# Antibody mutations against a rosid ADF-H domain-containing protein

Target sequence: MAVHDECKLKFLELKAKRNHRFIVFKIDEKIQQVTVERVGSPQESYEDFTKSLPADECRYAVFDFDFTTSENVQKSKIFFIAWYV

Starting Fv (chains H: and L:, each numbered sequentially): VH: QVQLVQSGAEVKKPGASVKVSCRASGYTDDFYTVSWVRQAPGQGLEWMGWIIPDFGDTDYSQKLQGRVTMTTDTSTNTVYMELRTLQSDDTAVYYCARDDVEDDDDVMVIHLAVWGQGTTVTVSS VL: DVVMTQSPLSLPVTLGQPASISCRSSQSLQIGFFGTFLNWFQQGPGQSPRRLIYKVSNRASGVPDRFSGSGSGTDFTLKISRVEAEDVGVYYCMQGVYQSGTFGGGTKVEIK

Backbone model:
Amino acid sequence: MAVHDECKLKFLELKAKRNHRFIVFKIDEKIQQVTVERVGSPQESYEDFTKSLPADECRYAVFDFDFTTSENVQKSKIFFIAWYV
Amino acid sequence: QVQLVQSGAEVKKPGASVKVSCRASGYTDDFYTVSWVRQAPGQGLEWMGWIIPDFGDTDYSQKLQGRVTMTTDTSTNTVYMELRTLQSDDTAVYYCARDDVEDDDDVMVIHLAVWGQGTTVTVSS
Amino acid sequence: DVVMTQSPLSLPVTLGQPASISCRSSQSLQIGFFGTFLNWFQQGPGQSPRRLIYKVSNRASGVPDRFSGSGSGTDFTLKISRVEAEDVGVYYCMQGVYQSGTFGGGTKVEIK
Repeated sequence: MAVHDECKLKFLELKAKRNHRFIVFKIDEKIQQVTVERVGSPQESYEDFTKSLPADECRYAVFDFDFTTSENVQKSKIFFIAWYV
Repeated sequence: QVQLVQSGAEVKKPGASVKVSCRASGYTDDFYTVSWVRQAPGQGLEWMGWIIPDFGDTDYSQKLQGRVTMTTDTSTNTVYMELRTLQSDDTAVYYCARDDVEDDDDVMVIHLAVWGQGTTVTVSS
Repeated sequence: DVVMTQSPLSLPVTLGQPASISCRSSQSLQIGFFGTFLNWFQQGPGQSPRRLIYKVSNRASGVPDRFSGSGSGTDFTLKISRVEAEDVGVYYCMQGVYQSGTFGGGTKVEIK
């Protein structure tokens, strides 16, 4: 499946800047490509993210879990989540 | 490195609850997820859900939604899985499993790098 | 739900001979530009599972090079080039991409 260039650019922006909590991707059936549907703010939670997903449509997402190590180093772990009905 | 040690075997009657613990030891400074996986006698592996101990966020399999609760005690590096309203077909070995802390992929998926020893739960009348 | 189908269910082999295990998923495990996420696990008799292969073809730490994984999309294969006695057990494929993890039904490898 092809991926619209915006998807990769938005992910790289999240990874580099940590300015988004999550990105929701959607399959655009007309062009057979994955496109960016929604970008979550840093204040949104995992629960906010999961409640925003459609109950009967497929989505892909990345979610950034931001944390601090015991040595006071800021780190993030970015989960990939495929939502399938 | 990281080791997962689970609580001992349990025998329960139908309708009861069971709470299994999984304690991490060794190096645990990085972010990780803990999944629970069960295996009925002579059967395959069934994923139950995960918890992120540092955040308390959980996600459960649809089959078990409403009957399972996963919690954490960060002071002891322990996660718990509680399964309620037990029936005979809940008889299984219950495993905890987590990500490898040295995995450097751009994104994480569930990949269960390290496993506990398993906890046998028997549900019988 | 994503269904993972393994074949064969039982695989008797002679020591030193090759073994091949098939896994098919009901949905593609290729995730755009991130990769393809199919794992293999080995469970010896009376033991916990251990991870063998991740991302289709990468051996986990400590896994002998007689184990190899291949495949793409929905069709995947685990091969053991020469079966040793310690390879007895049940092998599971697993996807951790869609909503939750799901395992294949398992393939029991035994020495005949």

All structures and outcomes here are predictions from a model, and none was checked by experiment.

## The Y84 edge and the F65 face of the target

Round 1 changed D to N at position H:29 and Y to K at position L:98. Computed binding went down, so the starting design stayed the reference. H:N29 gained contact with target F67, but L:K98 touched only target Y84, where the tyrosine had also covered A82. L:Q27 lost its hold on Y84 too, so losses at this edge may have outweighed the gains.

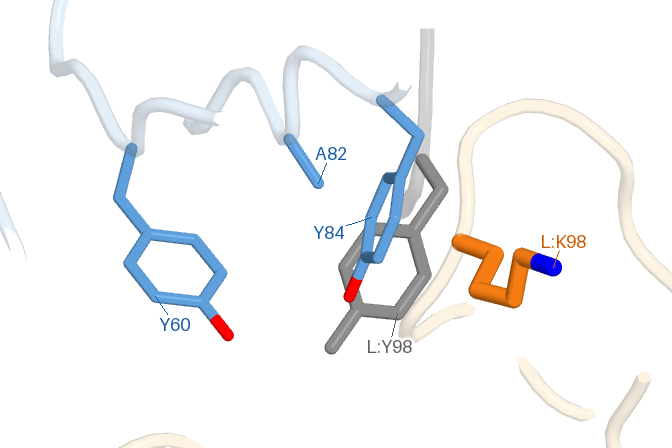
Y to K at position L:98 beside target A82 and Y84, with the old side chain gray, the new one orange and target residues blue. Here and below, any dashes link polar atoms that lie close in one sampled model; a bond that most other predictions lack is treated as absent in the text.

Round 2 combined F to L at position H:31, F to Y at position H:55 and D to H at position H:57. The modelled interaction got stronger, and this design became the reference. H:L31 kept the same target partners (unprefixed throughout), F65, F67, K77 and F79, and its backbone added a hydrogen bond to K77. H:Y55 gave up F67, while H:H57 hydrogen-bonded to Y46 and reached F65. H:D30 also formed a salt bridge with K77. The new polar links plausibly helped, though no single mutation can be credited.

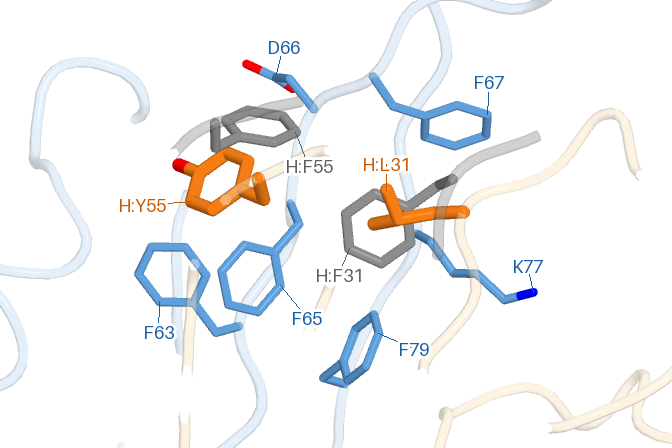
F to L at position H:31 and F to Y at position H:55, with target F65, F67, K77 and F79.

Round 3 tried D to V at position H:29, D to E at position H:30 and H to R at position H:57. By the model, this variant was far less likely to bind, and it was dropped. The old residues had bonded to S70, K77 and Y46, respectively. Disturbing those links may have been costly, but the variant could not be placed reliably, so its contacts are unknown.

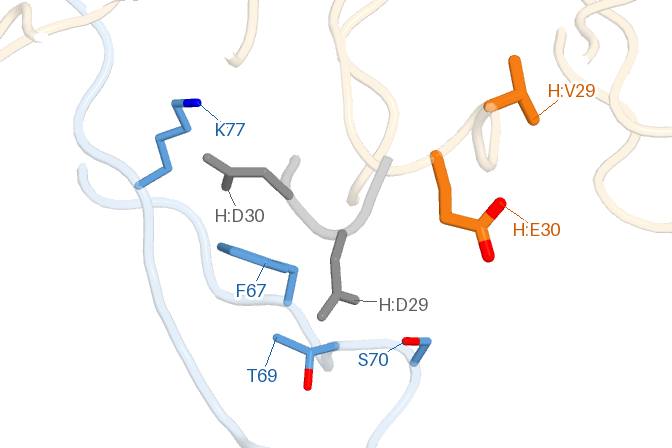
D to V at position H:29 and D to E at position H:30, laid onto the reference pose near target T69, S70 and K77.

## Around target F11 and the I78 strand

Round 4 changed F to R at position L:33, F to Y at position L:34 and Y to H at position L:98. Computed binding fell sharply, and the reference stood. L:F33 had rested on V3, C7, K8 and F11, and L:F34 on F11, V62 and F80. In a shifted pose, the arginine found no lasting partner, the tyrosine met target L12, and L:H98 met target H4. Added charge and polarity probably suited the largely hydrophobic F11 patch poorly.

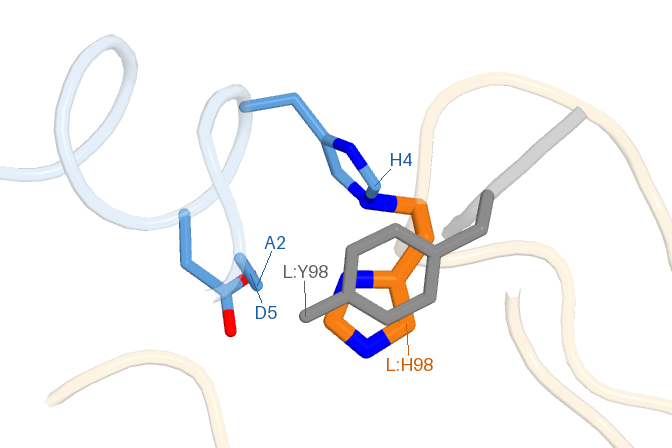
Y to H at position L:98 near target A2, H4 and D5, with the old binder laid onto the new pose.

Round 5 brought D to E at position H:106, V to P at position H:107 and G to F at position L:32. Together they were predicted to improve binding, and all were carried forward. The glycine had only grazed V3, whereas L:F32 lay against F25, V34 and Y60. H:P107 added V62 and F79 to the valine's F11, I78 and F80. H:E106 traded a salt bridge with K15 for one with R18 and hydrogen-bonded to the I78 backbone, although it sat near the like-charged D64. Wider hydrophobic burial is a likely explanation.

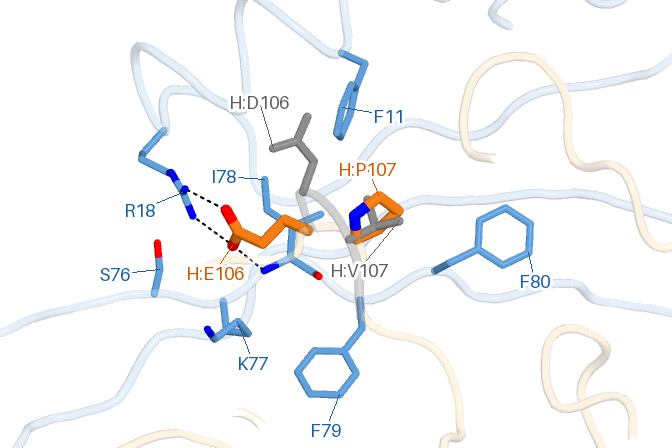
V to P at position H:107 and D to E at position H:106, with target F11, R18, I78 and F80.

Round 6 tested H to F at position H:57, P to W at position H:107 and F to L at position L:32. The result was expected to be a weaker binder and was set aside. H:F57 and L:L32 kept their predecessors' partners, but H:W107 held only F11, and H:E106 lost R18. Tryptophan may have been too bulky for the space that proline filled against the strand.

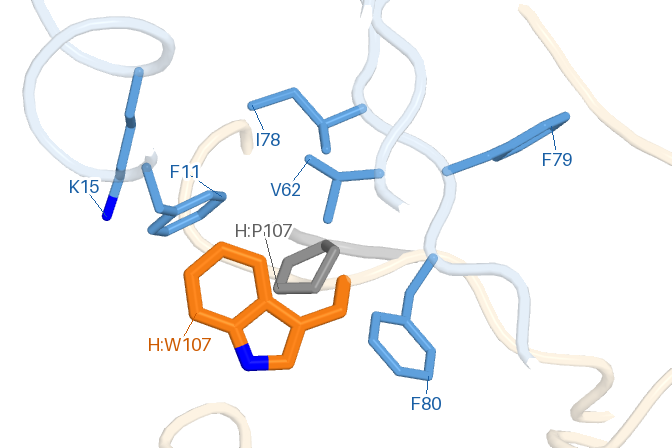
P to W at position H:107 among target F11, V62, I78 and F80.

## The target's F65 face and Y60 patch

Round 7 made L to F at position H:31, Y to N at position H:55 and F to G at position L:33. The modelled interaction weakened, leaving the reference in place. H:F31 touched the same residues as the leucine. H:N55 kept a hydrogen bond to the D66 backbone but lost F65, and L:G33 merely brushed the target's H4 and K8. The pose also moved. Removing the rings at H:55 and L:33 seems the likeliest cause.

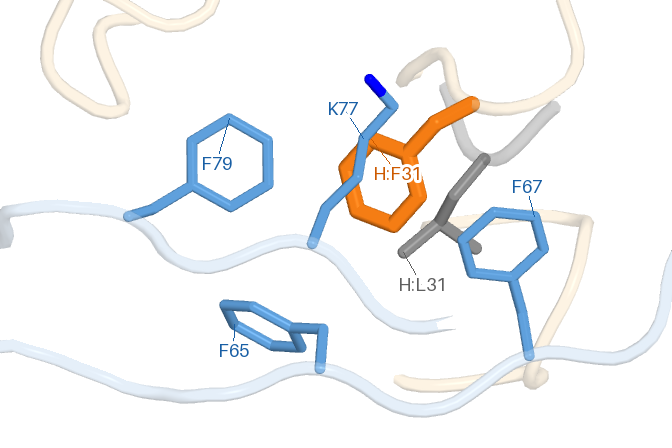
L to F at position H:31 against target F65, F67, K77 and F79.

Round 8 combined I to A at position H:52, Y to L at position H:55 and F to V at position L:32. These were predicted to impair binding and were not kept. H:A52 no longer reached F65, and L:V32 exchanged F25 for V3. H:L55 touched F65, F67 and F79 but lacked the bond to D66, and hydrogen bonds to S70 were lost. The new nonpolar contacts apparently did not compensate.

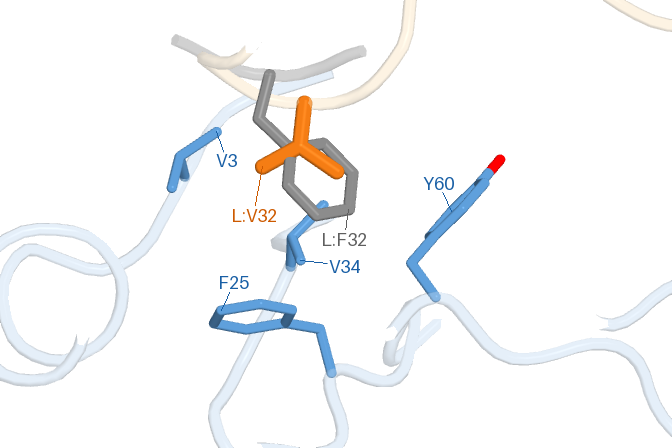
F to V at position L:32 with target V3, F25, V34 and Y60.

## Along the target strand from K77 to A82

Round 9 changed I to L at position H:52, E to D at position H:106 and I to L at position L:31. Computed binding stayed about level, and the reference was retained. The leucines preserved the contacts with F65 and F80, respectively. H:D106 had no persistent partner, which suggests that the glutamate's bonds brought little net benefit, perhaps because repulsion from D64 offset them.

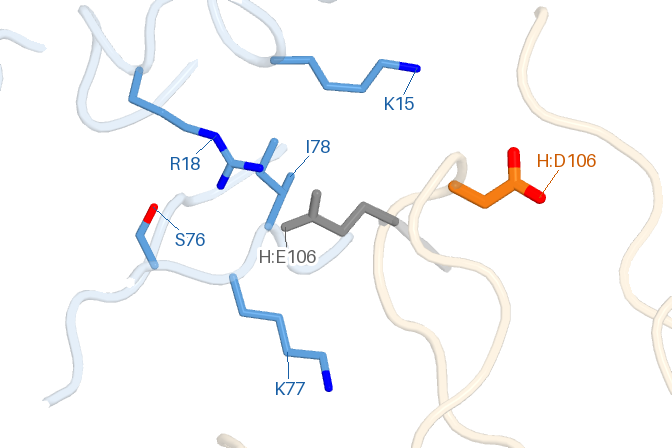
E to D at position H:106 near target K15, R18 and I78.

Round 10 paired P to V at position H:107 with V to P at position H:109. The model made this design less likely to bind, so it was discarded. H:V107 formed a backbone hydrogen bond with I78 but lost the proline's broad packing, while H:P109 let go of F80. H:E106 also came away from I78. Proline restricts the backbone, so its placement probably affected how the loop lay along the strand.

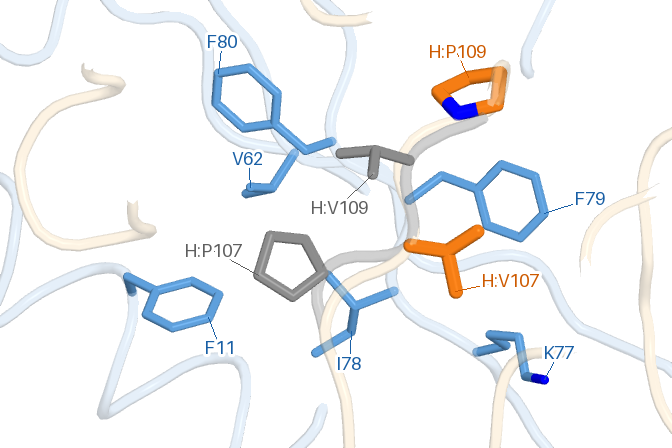
P to V at position H:107 and V to P at position H:109, beside target F11, I78 and F80.

Round 11 introduced E to D at position H:106, F to L at position L:32 and Y to H at position L:98. The modelled interaction was essentially unchanged, and the reference remained. L:L32 still covered F25, V34 and Y60, L:H98 left A82 to hydrogen-bond with Y84, and H:D106 only skimmed K15 and I78. Leucine thus looked adequate at L:32, pointing to the heavy-chain mutations as the trouble in round 6.

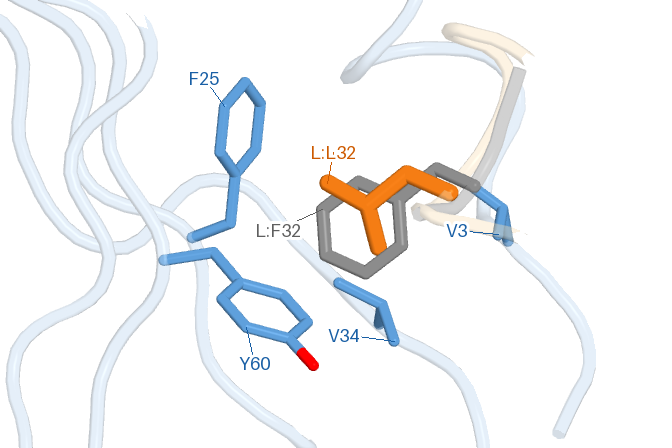
F to L at position L:32 against target F25, V34 and Y60.

## The target's N-terminal helix and S70 loop

Round 12 tried Y to F at position H:27, D to Y at position H:104 and F to Y at position L:33. The variant was expected to be a much weaker binder and went no further. The mutations removed the hydroxyl of H:Y27, which had bonded to S70, and the charge paired with K77, while adding a hydroxyl to the ring beside F11. Any of these could have mattered, since no trustworthy pose emerged to distinguish them.

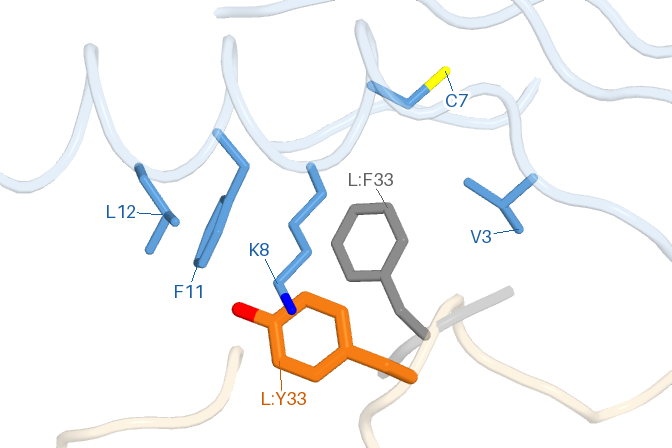
F to Y at position L:33, with target V3, C7, K8 and F11.

Round 13 changed D to S at position H:29, F to N at position L:32 and F to P at position L:33. Computed binding dropped, and none was adopted. H:S29 lost the aspartate's contacts with T69 and S70. L:N32 made only glancing contact with M1 and V3, and L:P33 left the helix. Uncovering both hydrophobic patches while releasing the loop probably explains the decline.

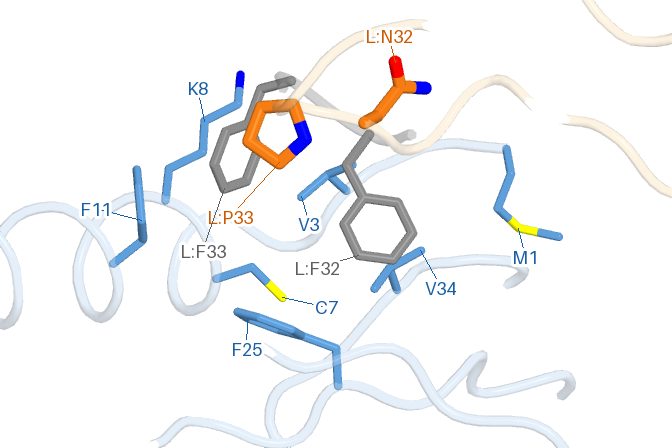
F to N at position L:32 and F to P at position L:33, near target V3, F11, F25 and V34.

Round 14 combined Y to A at position H:55, H to Y at position H:57 and F to H at position L:32. The modelled interaction got weaker, so the reference held. H:A55 lost F65 and D66, whereas H:Y57 kept Y46 and F65. L:H32 retained V34 and Y60 but touched M1 and V3 in place of F25. The short alanine and the more polar histidine are both plausible causes.

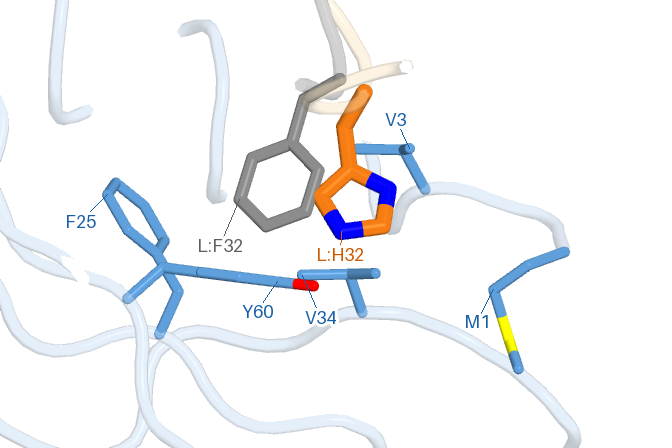
F to H at position L:32 among target M1, V3, F25, V34 and Y60.

## Around target K77 and F79

Round 15 made L to K at position H:31, D to T at position H:54 and Y to F at position L:98. This set was predicted to impair binding severely and was rejected. H:K31 kept only F67 of the leucine's partners, and contacts with T69 and S70 were lost. H:T54 gave up a marginal contact with F67, and L:F98 scarcely reached A82. A positive charge among aromatic rings and beside K77 was probably the main problem.

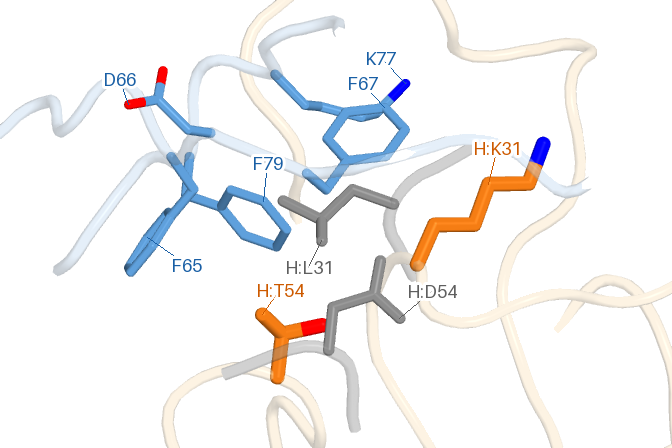
L to K at position H:31 and D to T at position H:54, with target F65, F67, K77 and F79.

Round 16 paired I to L at position H:52 with M to Q at position H:108. Computed binding went up, making this the reference. H:L52 still touched F65. H:Q108, like the methionine, lay against K77 and F79 and made backbone hydrogen bonds with I78 and F80. Elsewhere, L:Y98 lost A82. These contacts do not explain the gain.

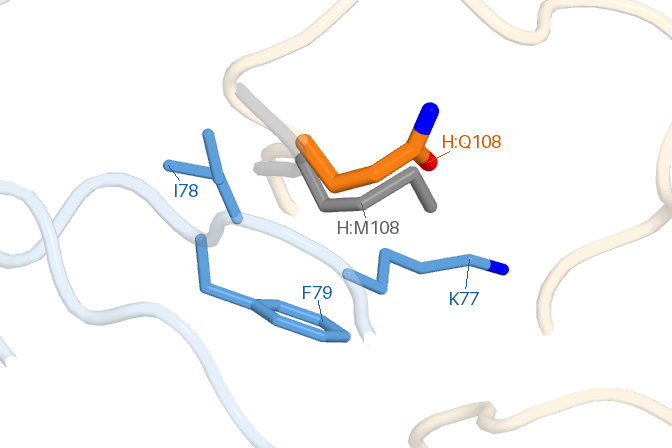
M to Q at position H:108 beside target K77, I78 and F79.

## The whole interface

The round 16 design was the best overall and was expected to be a far stronger binder than the start. It carried the mutations of rounds 2, 5 and 16, and its interface was predicted with moderate confidence.

Final Fv: VH: QVQLVQSGAEVKKPGASVKVSCRASGYTDDLYTVSWVRQAPGQGLEWMGWILPDYGHTDYSQKLQGRVTMTTDTSTNTVYMELRTLQSDDTAVYYCARDDVEDDDEPQVIHLAVWGQGTTVTVSS VL: DVVMTQSPLSLPVTLGQPASISCRSSQSLQIFFFGTFLNWFQQGPGQSPRRLIYKVSNRASGVPDRFSGSGSGTDFTLKISRVEAEDVGVYYCMQGVYQSGTFGGGTKVEIK

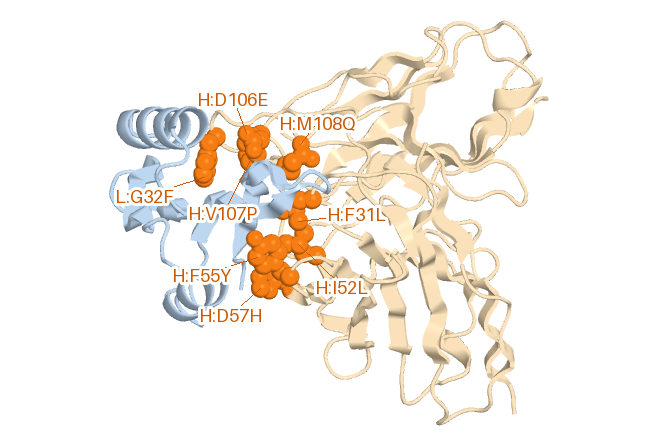
The final complex, with the target pale blue, the binder pale orange and side chains that differ from the start as orange spheres.

The predictions favor a binder that pairs its backbone with target I78 and F80 and covers the hydrophobic surfaces on either side. H:108 supplied that pairing, with glutamine in the best design, while proline at H:107 and valine at H:109 packed beside it. Either glutamate or aspartate appeared acceptable at H:106.

On the light chain, they favor phenylalanine at L:33 and L:34 around F11, an aliphatic residue at L:31 against F80, and phenylalanine or leucine at L:32 to span F25, V34 and Y60. On the heavy chain, they favor leucine at H:31 and H:52 against F65, tyrosine at H:55 to combine packing with a bond to D66, and a ring such as histidine at H:57 beside Y46. Aspartates at H:29 and H:30 provided polar links to S70 and K77.

The predictions argue against positive charge at H:31 or L:33, small or polar residues at L:32, loss of the rings at H:55 and L:33, tryptophan at H:107, and moving the proline to H:109. Because every round changed several residues, these preferences for individual positions remain inferences.